# Side-chain swaps in a minibinder against a Paenibacillus ATPase/permease component

The target was an ATPase/permease component from Paenibacillus, possibly a single domain of the full protein. Its binding site combined an N-terminal helix, strands bearing charged and aromatic side chains, and adjoining loops.

Target sequence: MNYRKHRRQIEKTYEDKATISRYGKVKKPNGETKNELAPVYVDQSCRISQKALAVNGQREAQNEISYETKLFIAPELVIMQGDTVEVTRGHTKTTYKAGEPFPYPTHQEVILQKKDKA

Starting binder, 94 residues: NLYKLLKENFPKVIAGHHIMWSILLLKMDGEDAPTPEEAYQKVLKALGGDPNLADAFLDKFLDDLEEMGMSEDVVAFTREVAEIARRRAEEANQ

The two are predicted to dock like this:
């Protein structure tokens, strides 16, 4: 009861989907064991936000804008630093690498680092 | 570093988070809720009476609410609390 209404209000803002993947050992049909990236959570409701960061007061200069991308997602998911996070918003899919989660009872926040050249 | 400061004070930050969300829930339900000044004082107490920690906490809390896309009523109330916290931190550092 402490957080049910809070969590419900927060989750109404979740317009994105996240698939979280992690490396693990997988035995292939040919008998090999390989360390492969595999989904651990699929199509989880979430929200991402991007906040433009000032870079020494030269935010607009040289077309180099730094962004902080933050993920808001259910608190019970076990997300680890280094996990691959594929976020879908509408028709756009973007792949990120997860930072360390900052946990709250109603949600967790994870700073995401965009992987260029995905 | 804001995340470092908040992580170093994590139990107090969780208590402040509980207080702010409880207040916001009262407002969303149309119940009698603390004024922004009263909310600030409750958060300040939970954070050990540290106005600089309260300012850092509320600044992040407000940013998170805006980034979550919470309603303007919720954001506006929280902005008032954060503005009080900023003034009190400035006064404490003079």
């Amino acid at each position: 009861m402490n957080y049910r209404k809070h969590r419900r209000q927060i989750e109404k803002t979740y317009e994105d989907k996240a698939t979280i993947s992690r490396y693990g050992k997988v035995k292939k049909p040919n008998g090999e064991t390989k360390n492969e990236l595999a989904p651990v959570y699929v199509d989880q409701s979430c929200r991402i936000s991007q906040k433009a960061l000032a870079v020494n007061g030269q935010r607009e200069a040289q077309n180099e804008i730094s962004y902080e991308t933050k993920l808001f997602i259910a608190p019970e998911l076990v997300i680890m630093q280094g996990d691959t996070v594929e976020v879908t918003r509408g028709h756009t899919k973007t792949t990120y690498k997860a930072g360390e989660p900052f946990p709250y009872p109603t949600h967790q926040e994870v700073i995401l680092q965009k992987k260029d050249k995905a | 570093n804001l995340y470092k400061l908040l992580k170093e004070n994590f139990p107090k930050v969780i208590a402040g988070h509980h207080i702010m969300w409880s207040i916001l829930l009262l407002k969303m339900d149309g119940e009698d809720a603390p004024t922004p000044e009263e909310a600030y004082q409750k958060v300040l107490k939970a954070l050990g009476g540290d106005p600089n920690l309260a300012d850092a906490f509320l600044d992040k809390f407000l940013d998170d609410l805006e980034e979550m896309g919470m309603s303007e009523d919720v954001v506006a109330f929280t902005r008032e609390v954060a503005e009080i916290a900023r003034r009190r931190a400035e006064e404490a550092n003079q």

The binder's first helix ran from target F102 and Y104 to target H6 and I10, while its third helix lay against target K51, K70 and F72. All structures were predicted, and all binding outcomes were computed from them rather than measured. Each trial applied several swaps to the best design so far, called the baseline.

1. The first trial combined I14M, S22Q and D64V. Binder I14 had rested on target Y104 and P105, S22 had grazed target H6, and D64 had formed a salt bridge with target K70. When it came to these swaps, predicted binding got worse, and they were dropped. M14 and Q22 kept similar contacts, so the likelier cost was the lost salt bridge, perhaps along with a lost hydrogen bond from binder K60 to target Y104.

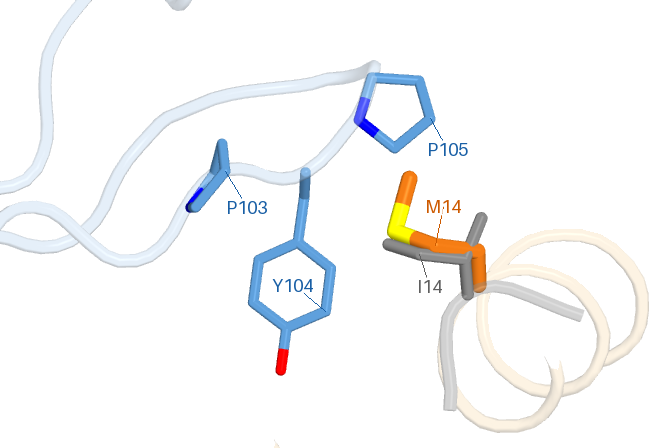
I14M beside target P103, Y104 and P105, with the old side chain gray, the new one orange and target residues blue. Dashes in these pictures mark polar contacts in a single prediction; the description keeps to bonds found in a majority of the models.

2. L25E and M28S replaced a leucine lying against target K5 and H6 and a methionine touching target Q9. The pair helped predicted binding and entered the baseline. E25 kept the leucine's partners, reached target N2 and gained a backbone hydrogen bond with target H6, while S28 hardly met Q9. Glutamate plausibly suited this polar, partly basic patch better than leucine.

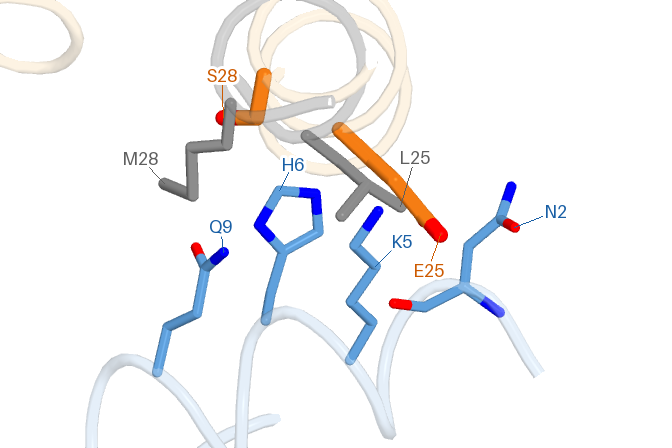
L25E and M28S beside target N2, K5, H6 and Q9.

3. Y3F, F10D and E67F came next. Binder Y3 had hydrogen-bonded to target E109, F10 had covered target F102 and P103, and E67 had bonded to target S49 and K70. With these swaps, binding was expected to be far poorer, and the baseline stood. No reliable pose emerged. Placing a carboxylate against a nonpolar patch while removing the tyrosine hydroxyl may have been responsible.

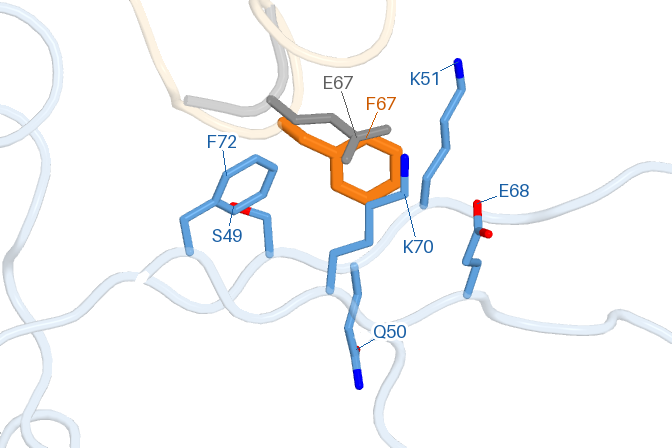
E67F among target S49, K51, E68, K70 and F72.

4. F10N, H18S and W21Y changed three rings on the first helix. F10 had contacted target F102 and P103, H18 had hydrogen-bonded to target Y3, and W21 had spanned target Y3, H6, I10 and T106. When introduced, the swaps greatly impaired modelled binding and were discarded. S18 still bonded to target Y3, but N10 scarcely reached its partners and Y21 retained only H6 and I10. The smaller side chains probably left too little packing.

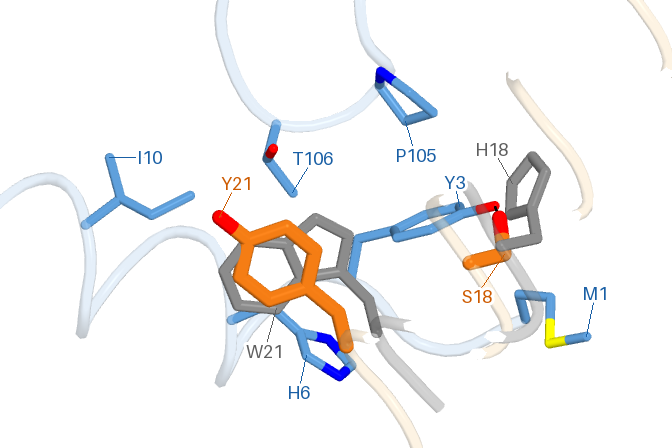
W21Y and H18S near target M1, Y3, H6, I10 and T106.

5. H18L and M68E altered the histidine bonded to target Y3 and a methionine nestled against target I10, F72 and H107. The pair pushed predicted binding sharply downward and was not kept. The complex could not be modelled with confidence. Likely liabilities were leucine's lack of a polar group and a new charge in a largely hydrophobic site.

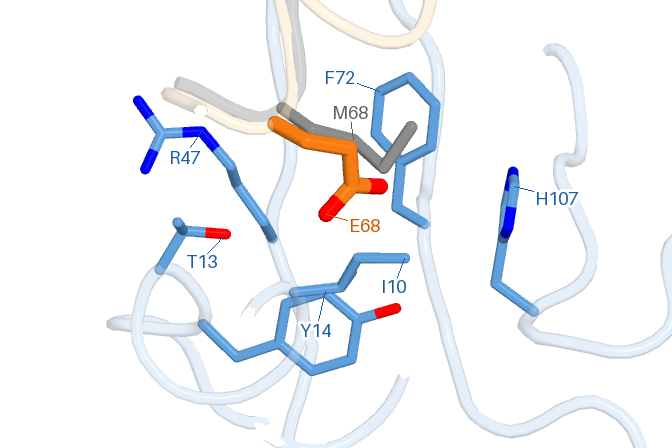
M68E, laid onto the baseline pose, near target I10, T13, F72 and H107.

6. K7R, E25D and K60E were tried together. Binder K7 and K60 had formed salt bridges with target E100 and E109, respectively, and E25 had met target N2, K5 and H6. The set greatly weakened predicted binding, leaving the baseline unchanged. There was no dependable pose to inspect, but E60 may have repelled target E109, and the shorter D25 may have fitted its patch poorly.

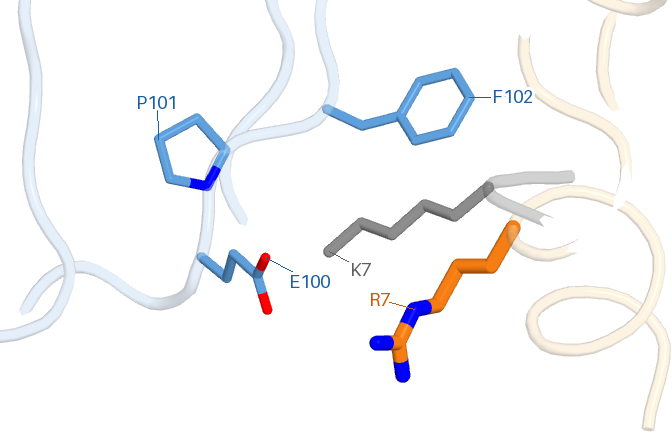
K7R, laid onto the baseline pose, beside target E100, P101 and F102.

7. H17I and H18S replaced adjacent histidines, the first lying on target Y104, P105 and T106 and the second bonded to target Y3. For this pair, computed binding got much worse, and both histidines stayed. The binder's placement became uncertain, suggesting that at least one ring helped to seat the helix.

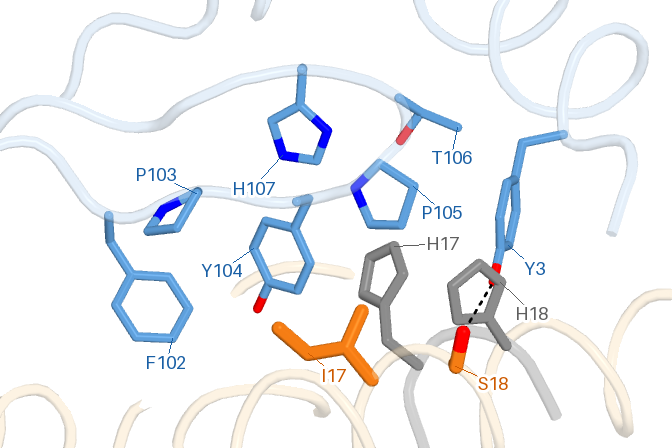
H17I and H18S near target Y3, Y104, P105 and T106.

8. K60M and D64N neutralized two charges on the third helix. K60 had bonded to target Y104 and E109, and D64 had paired with target K70. Evaluation showed that the swaps badly hurt predicted binding, so neither was retained. No trustworthy pose was found, possibly because two neighboring salt bridges were removed at once.

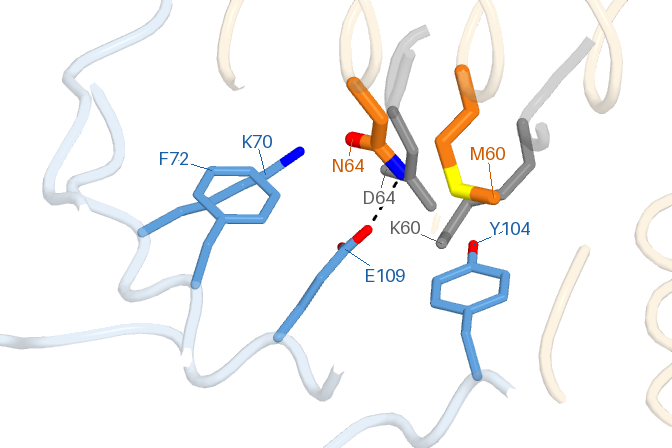
D64N and K60M facing target K70, F72, Y104 and E109.

9. I14V, H18D and E67Y involved both contact helices. I14 had touched target P105, H18 had bonded to target Y3, and E67 had paired with target K70. With these changes, binding was likely to be far poorer in the model, and the baseline held. V14 kept its contact, and Y67 spread across the target strands and hydrogen-bonded to target E68. Binder D18 lost the bonds to target Y3, a possible cost, although the contacts did not fully explain so large a drop.

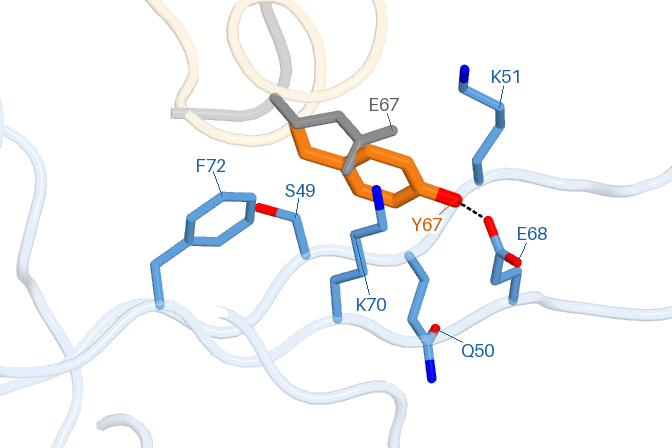
E67Y among target S49, Q50, K51, E68, K70 and F72.

10. F10H, S28M and K60I followed. F10 had lain on target F102 and P103, S28 had skimmed target Q9, and K60 had bonded to target Y104 and E109. Once introduced, the swaps improved predicted binding and were carried forward. H10 preserved the ring packing and added a hydrogen bond to the target P103 backbone, while the restored M28 again leaned on Q9. These gains may have outweighed the bonds given up by I60, which only brushed target E109.

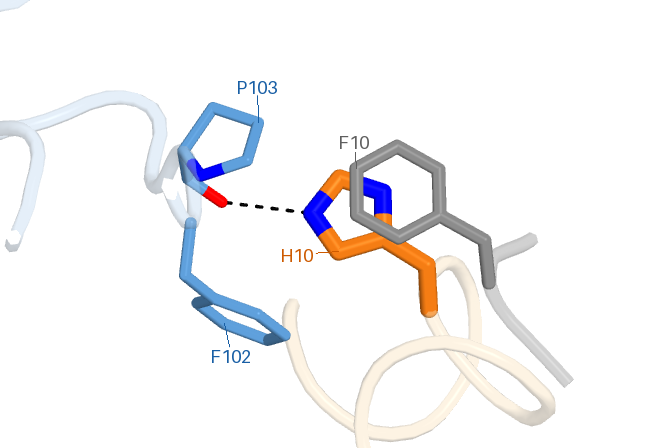
F10H beside target F102 and P103.

11. I14M and W21Y changed an isoleucine on target P105 and a tryptophan on target H6, Q9 and I10. Together they drove modelled binding steeply downward and were rejected. M14 added contact with target Y104, while Y21 shifted toward target Y3 and hydrogen-bonded to target T106, leaving Q9 and I10. The new contacts apparently could not replace the broad indole's fit against the target helix.

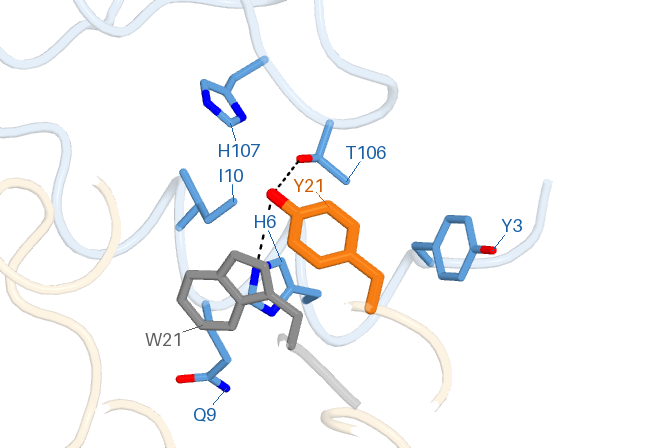
W21Y near target Y3, H6, Q9, I10 and T106.

12. H10R and E25L removed the histidine bonded to target P103 and the glutamate that now bonded to both the backbone and side chain of target H6. The pair severely weakened predicted binding and was set aside. No clear pose resulted. Leucine had been accommodated at position 25 in the starting binder, so a flexible arginine replacing the compact ring probably contributed.

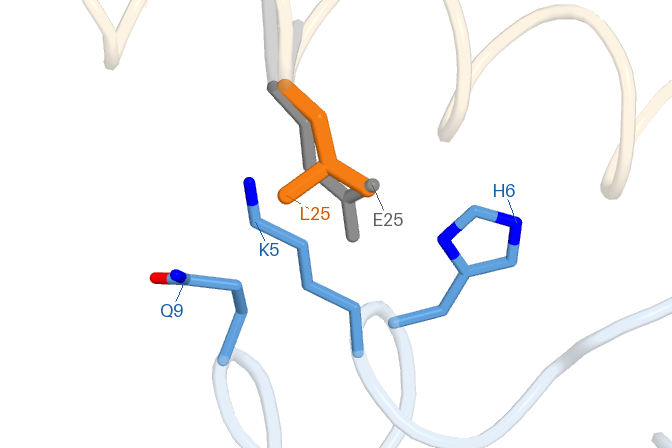
E25L, laid onto the baseline pose, beside target K5, H6 and Q9.

13. M68W and G69P altered the end of the third helix. M68 had sat against target I10, T13 and F72, and the loop residue G69 had lightly touched target R47. When it came to this pair, predicted binding got far worse, and the baseline remained. The binder could not be placed reliably. Tryptophan may have been too bulky, or proline may have distorted the turn out of the helix.

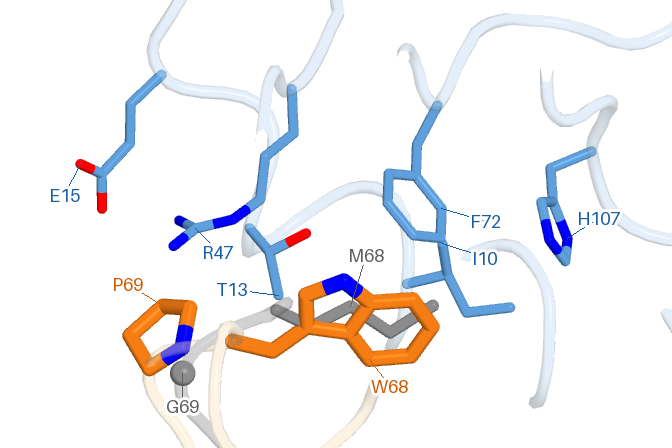
M68W and G69P near target I10, T13, R47 and F72.

14. Y3D and E67Y were paired next. Binder Y3 had touched target F102 and hydrogen-bonded to target K70 and E109, and E67 had bonded to target S49 and K70. On evaluation, the swaps hurt computed binding and were not adopted. Y67 found hydrogen bonds to the target backbone at Q50 and K51, but D3 lost the tyrosine's contacts and approached target E68. That loss and the like-charge repulsion were plausible causes.

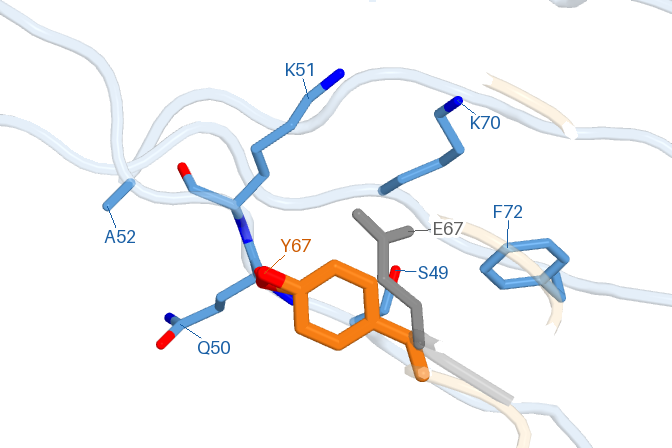
E67Y beside target S49, Q50, K51, K70 and F72.

15. K7M and E67A replaced a lysine paired with target E100 and lying on F102, and a glutamate bonded to target S49 and K70. With both made, binding was expected to be better, and the variant became the baseline. M7 lay across target F102 and P103, while A67 retained a backbone hydrogen bond with target R47 and contact with F72. The two salt bridges were apparently dispensable, perhaps because nonpolar packing avoided the cost of stripping water from charges.

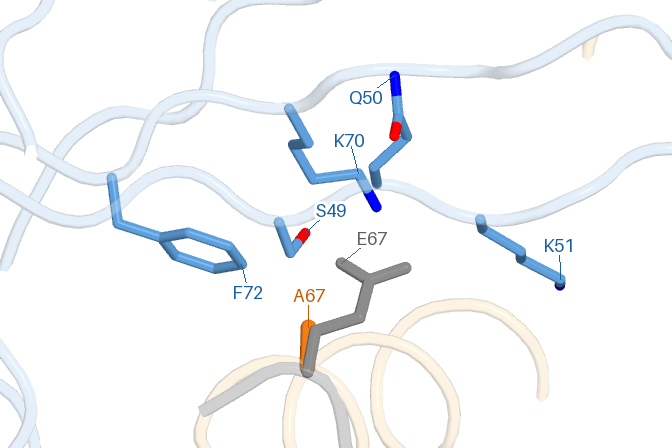
E67A beside target S49, K51, K70 and F72.

16. H17I and H18S were applied to this baseline, where H17 touched target Y104 and T106, and H18 touched target M1 and Y3 and bonded to target H6. In this binder, the pair strongly impaired predicted binding and was discarded. As in trial 7, no credible pose formed, reinforcing the inference that one or both histidines supported the interface.

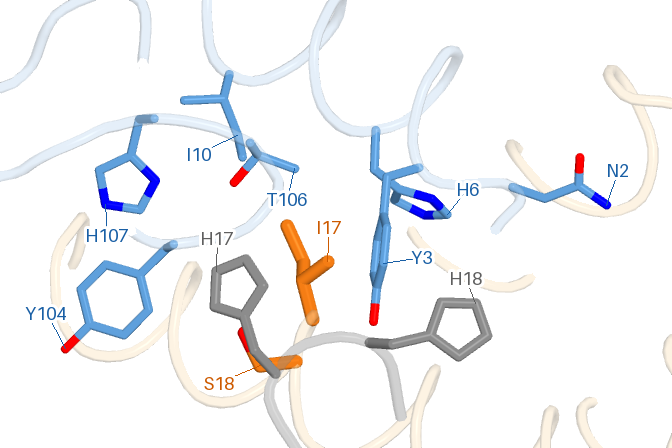
H18S and H17I near target Y3, H6, Y104 and T106.

17. E25I and D63K changed two acidic residues. E25 had hydrogen-bonded to target H6, and D63 had formed a salt bridge with target K51. The swaps pushed computed binding far downward, so both acids stayed. The pose was unresolved, but isoleucine could offer no side-chain hydrogen bonds, and the new lysine may have repelled target K51.

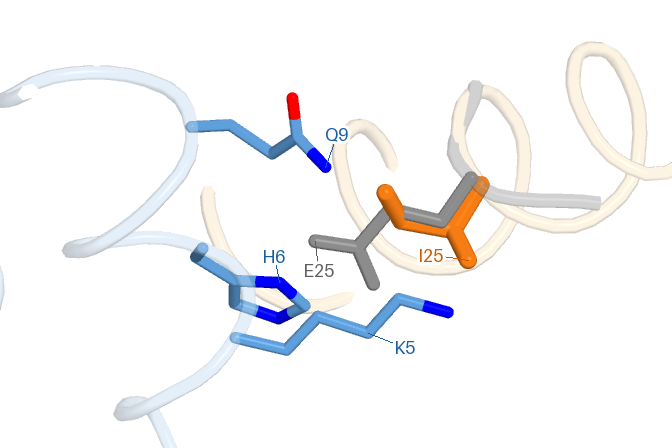
E25I, laid onto the baseline pose, beside target K5, H6 and Q9.

18. L6A and D64S shortened a leucine on target F102 and the aspartate paired with target K70. The pair weakened predicted binding and was dropped. A6 still touched F102, and S64 kept contact with target F72 while hydrogen-bonding to target E109. That bond was probably a poor substitute for the salt bridge, although alanine's smaller surface may also have mattered.

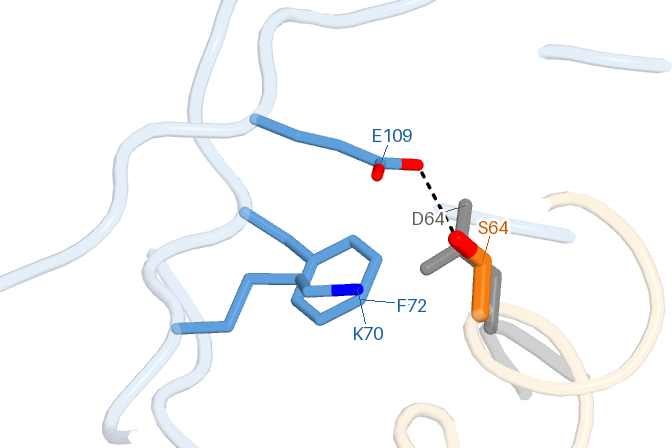
D64S facing target K70, F72 and E109.

19. H10N and A67E replaced the histidine on target F102 and P103 and the alanine beside target R47 and F72. For these swaps, modelled binding got much worse, and the baseline was kept. No convincing pose was obtained. Earlier baselines had accommodated E67, so losing the ring at position 10 was the likelier main cause.

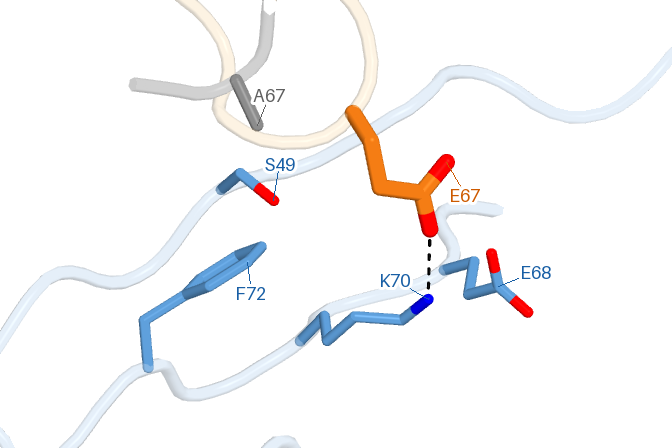
A67E near target S49, E68, K70 and F72.

The best design came from trial 15 and differed from the start by K7M, F10H, L25E, K60I and E67A. It was predicted to bind far better than the starting binder, and its interface was modelled with confidence.

Final binder: NLYKLLMENHPKVIAGHHIMWSILELKMDGEDAPTPEEAYQKVLKALGGDPNLADAFLDIFLDDLEAMGMSEDVVAFTREVAEIARRRAEEANQ

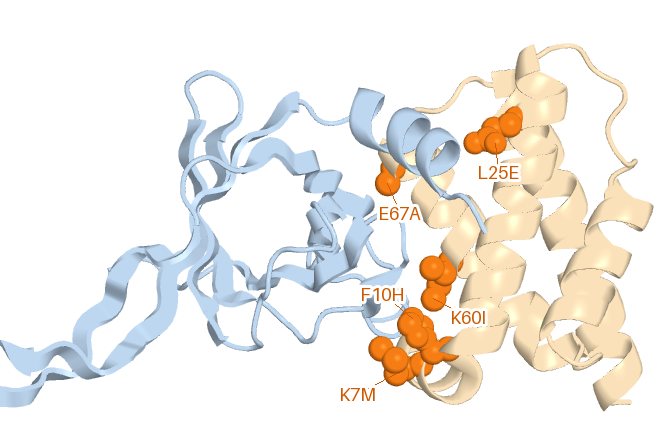
The final complex, with the target pale blue, the binder pale orange and side chains that differ from the start as orange spheres.

Because swaps always came in groups, the preferences of individual positions remained inferences. Around target F102 and P103, the predictions favored nonpolar packing from binder L6, M7 and V13, with binder Y3 also bonding to target K70 and E109. Position 10 favored a ring, especially a histidine able to bond to the target backbone. Farther along, they favored I14 on target P105, histidines at 17 and 18, the broad W21 against the target helix, and E25 bonded to target H6. On the third helix, they favored acidic D63 and D64 opposite target K51 and K70, a small alanine at 67, and flexible, hydrophobic M68 against target I10 and F72.

The predictions disfavored designs with aspartate, asparagine or arginine at binder position 10, replacements for H17, H18 or W21, an aromatic residue at 67, or charge or extra bulk at 68. They also disfavored removing the acid at 64 or setting like charges opposite target K51, E68 or E109. The salt bridges from binder positions 7, 60 and 67 could be given up in designs that kept the close packing and the remaining polar anchors.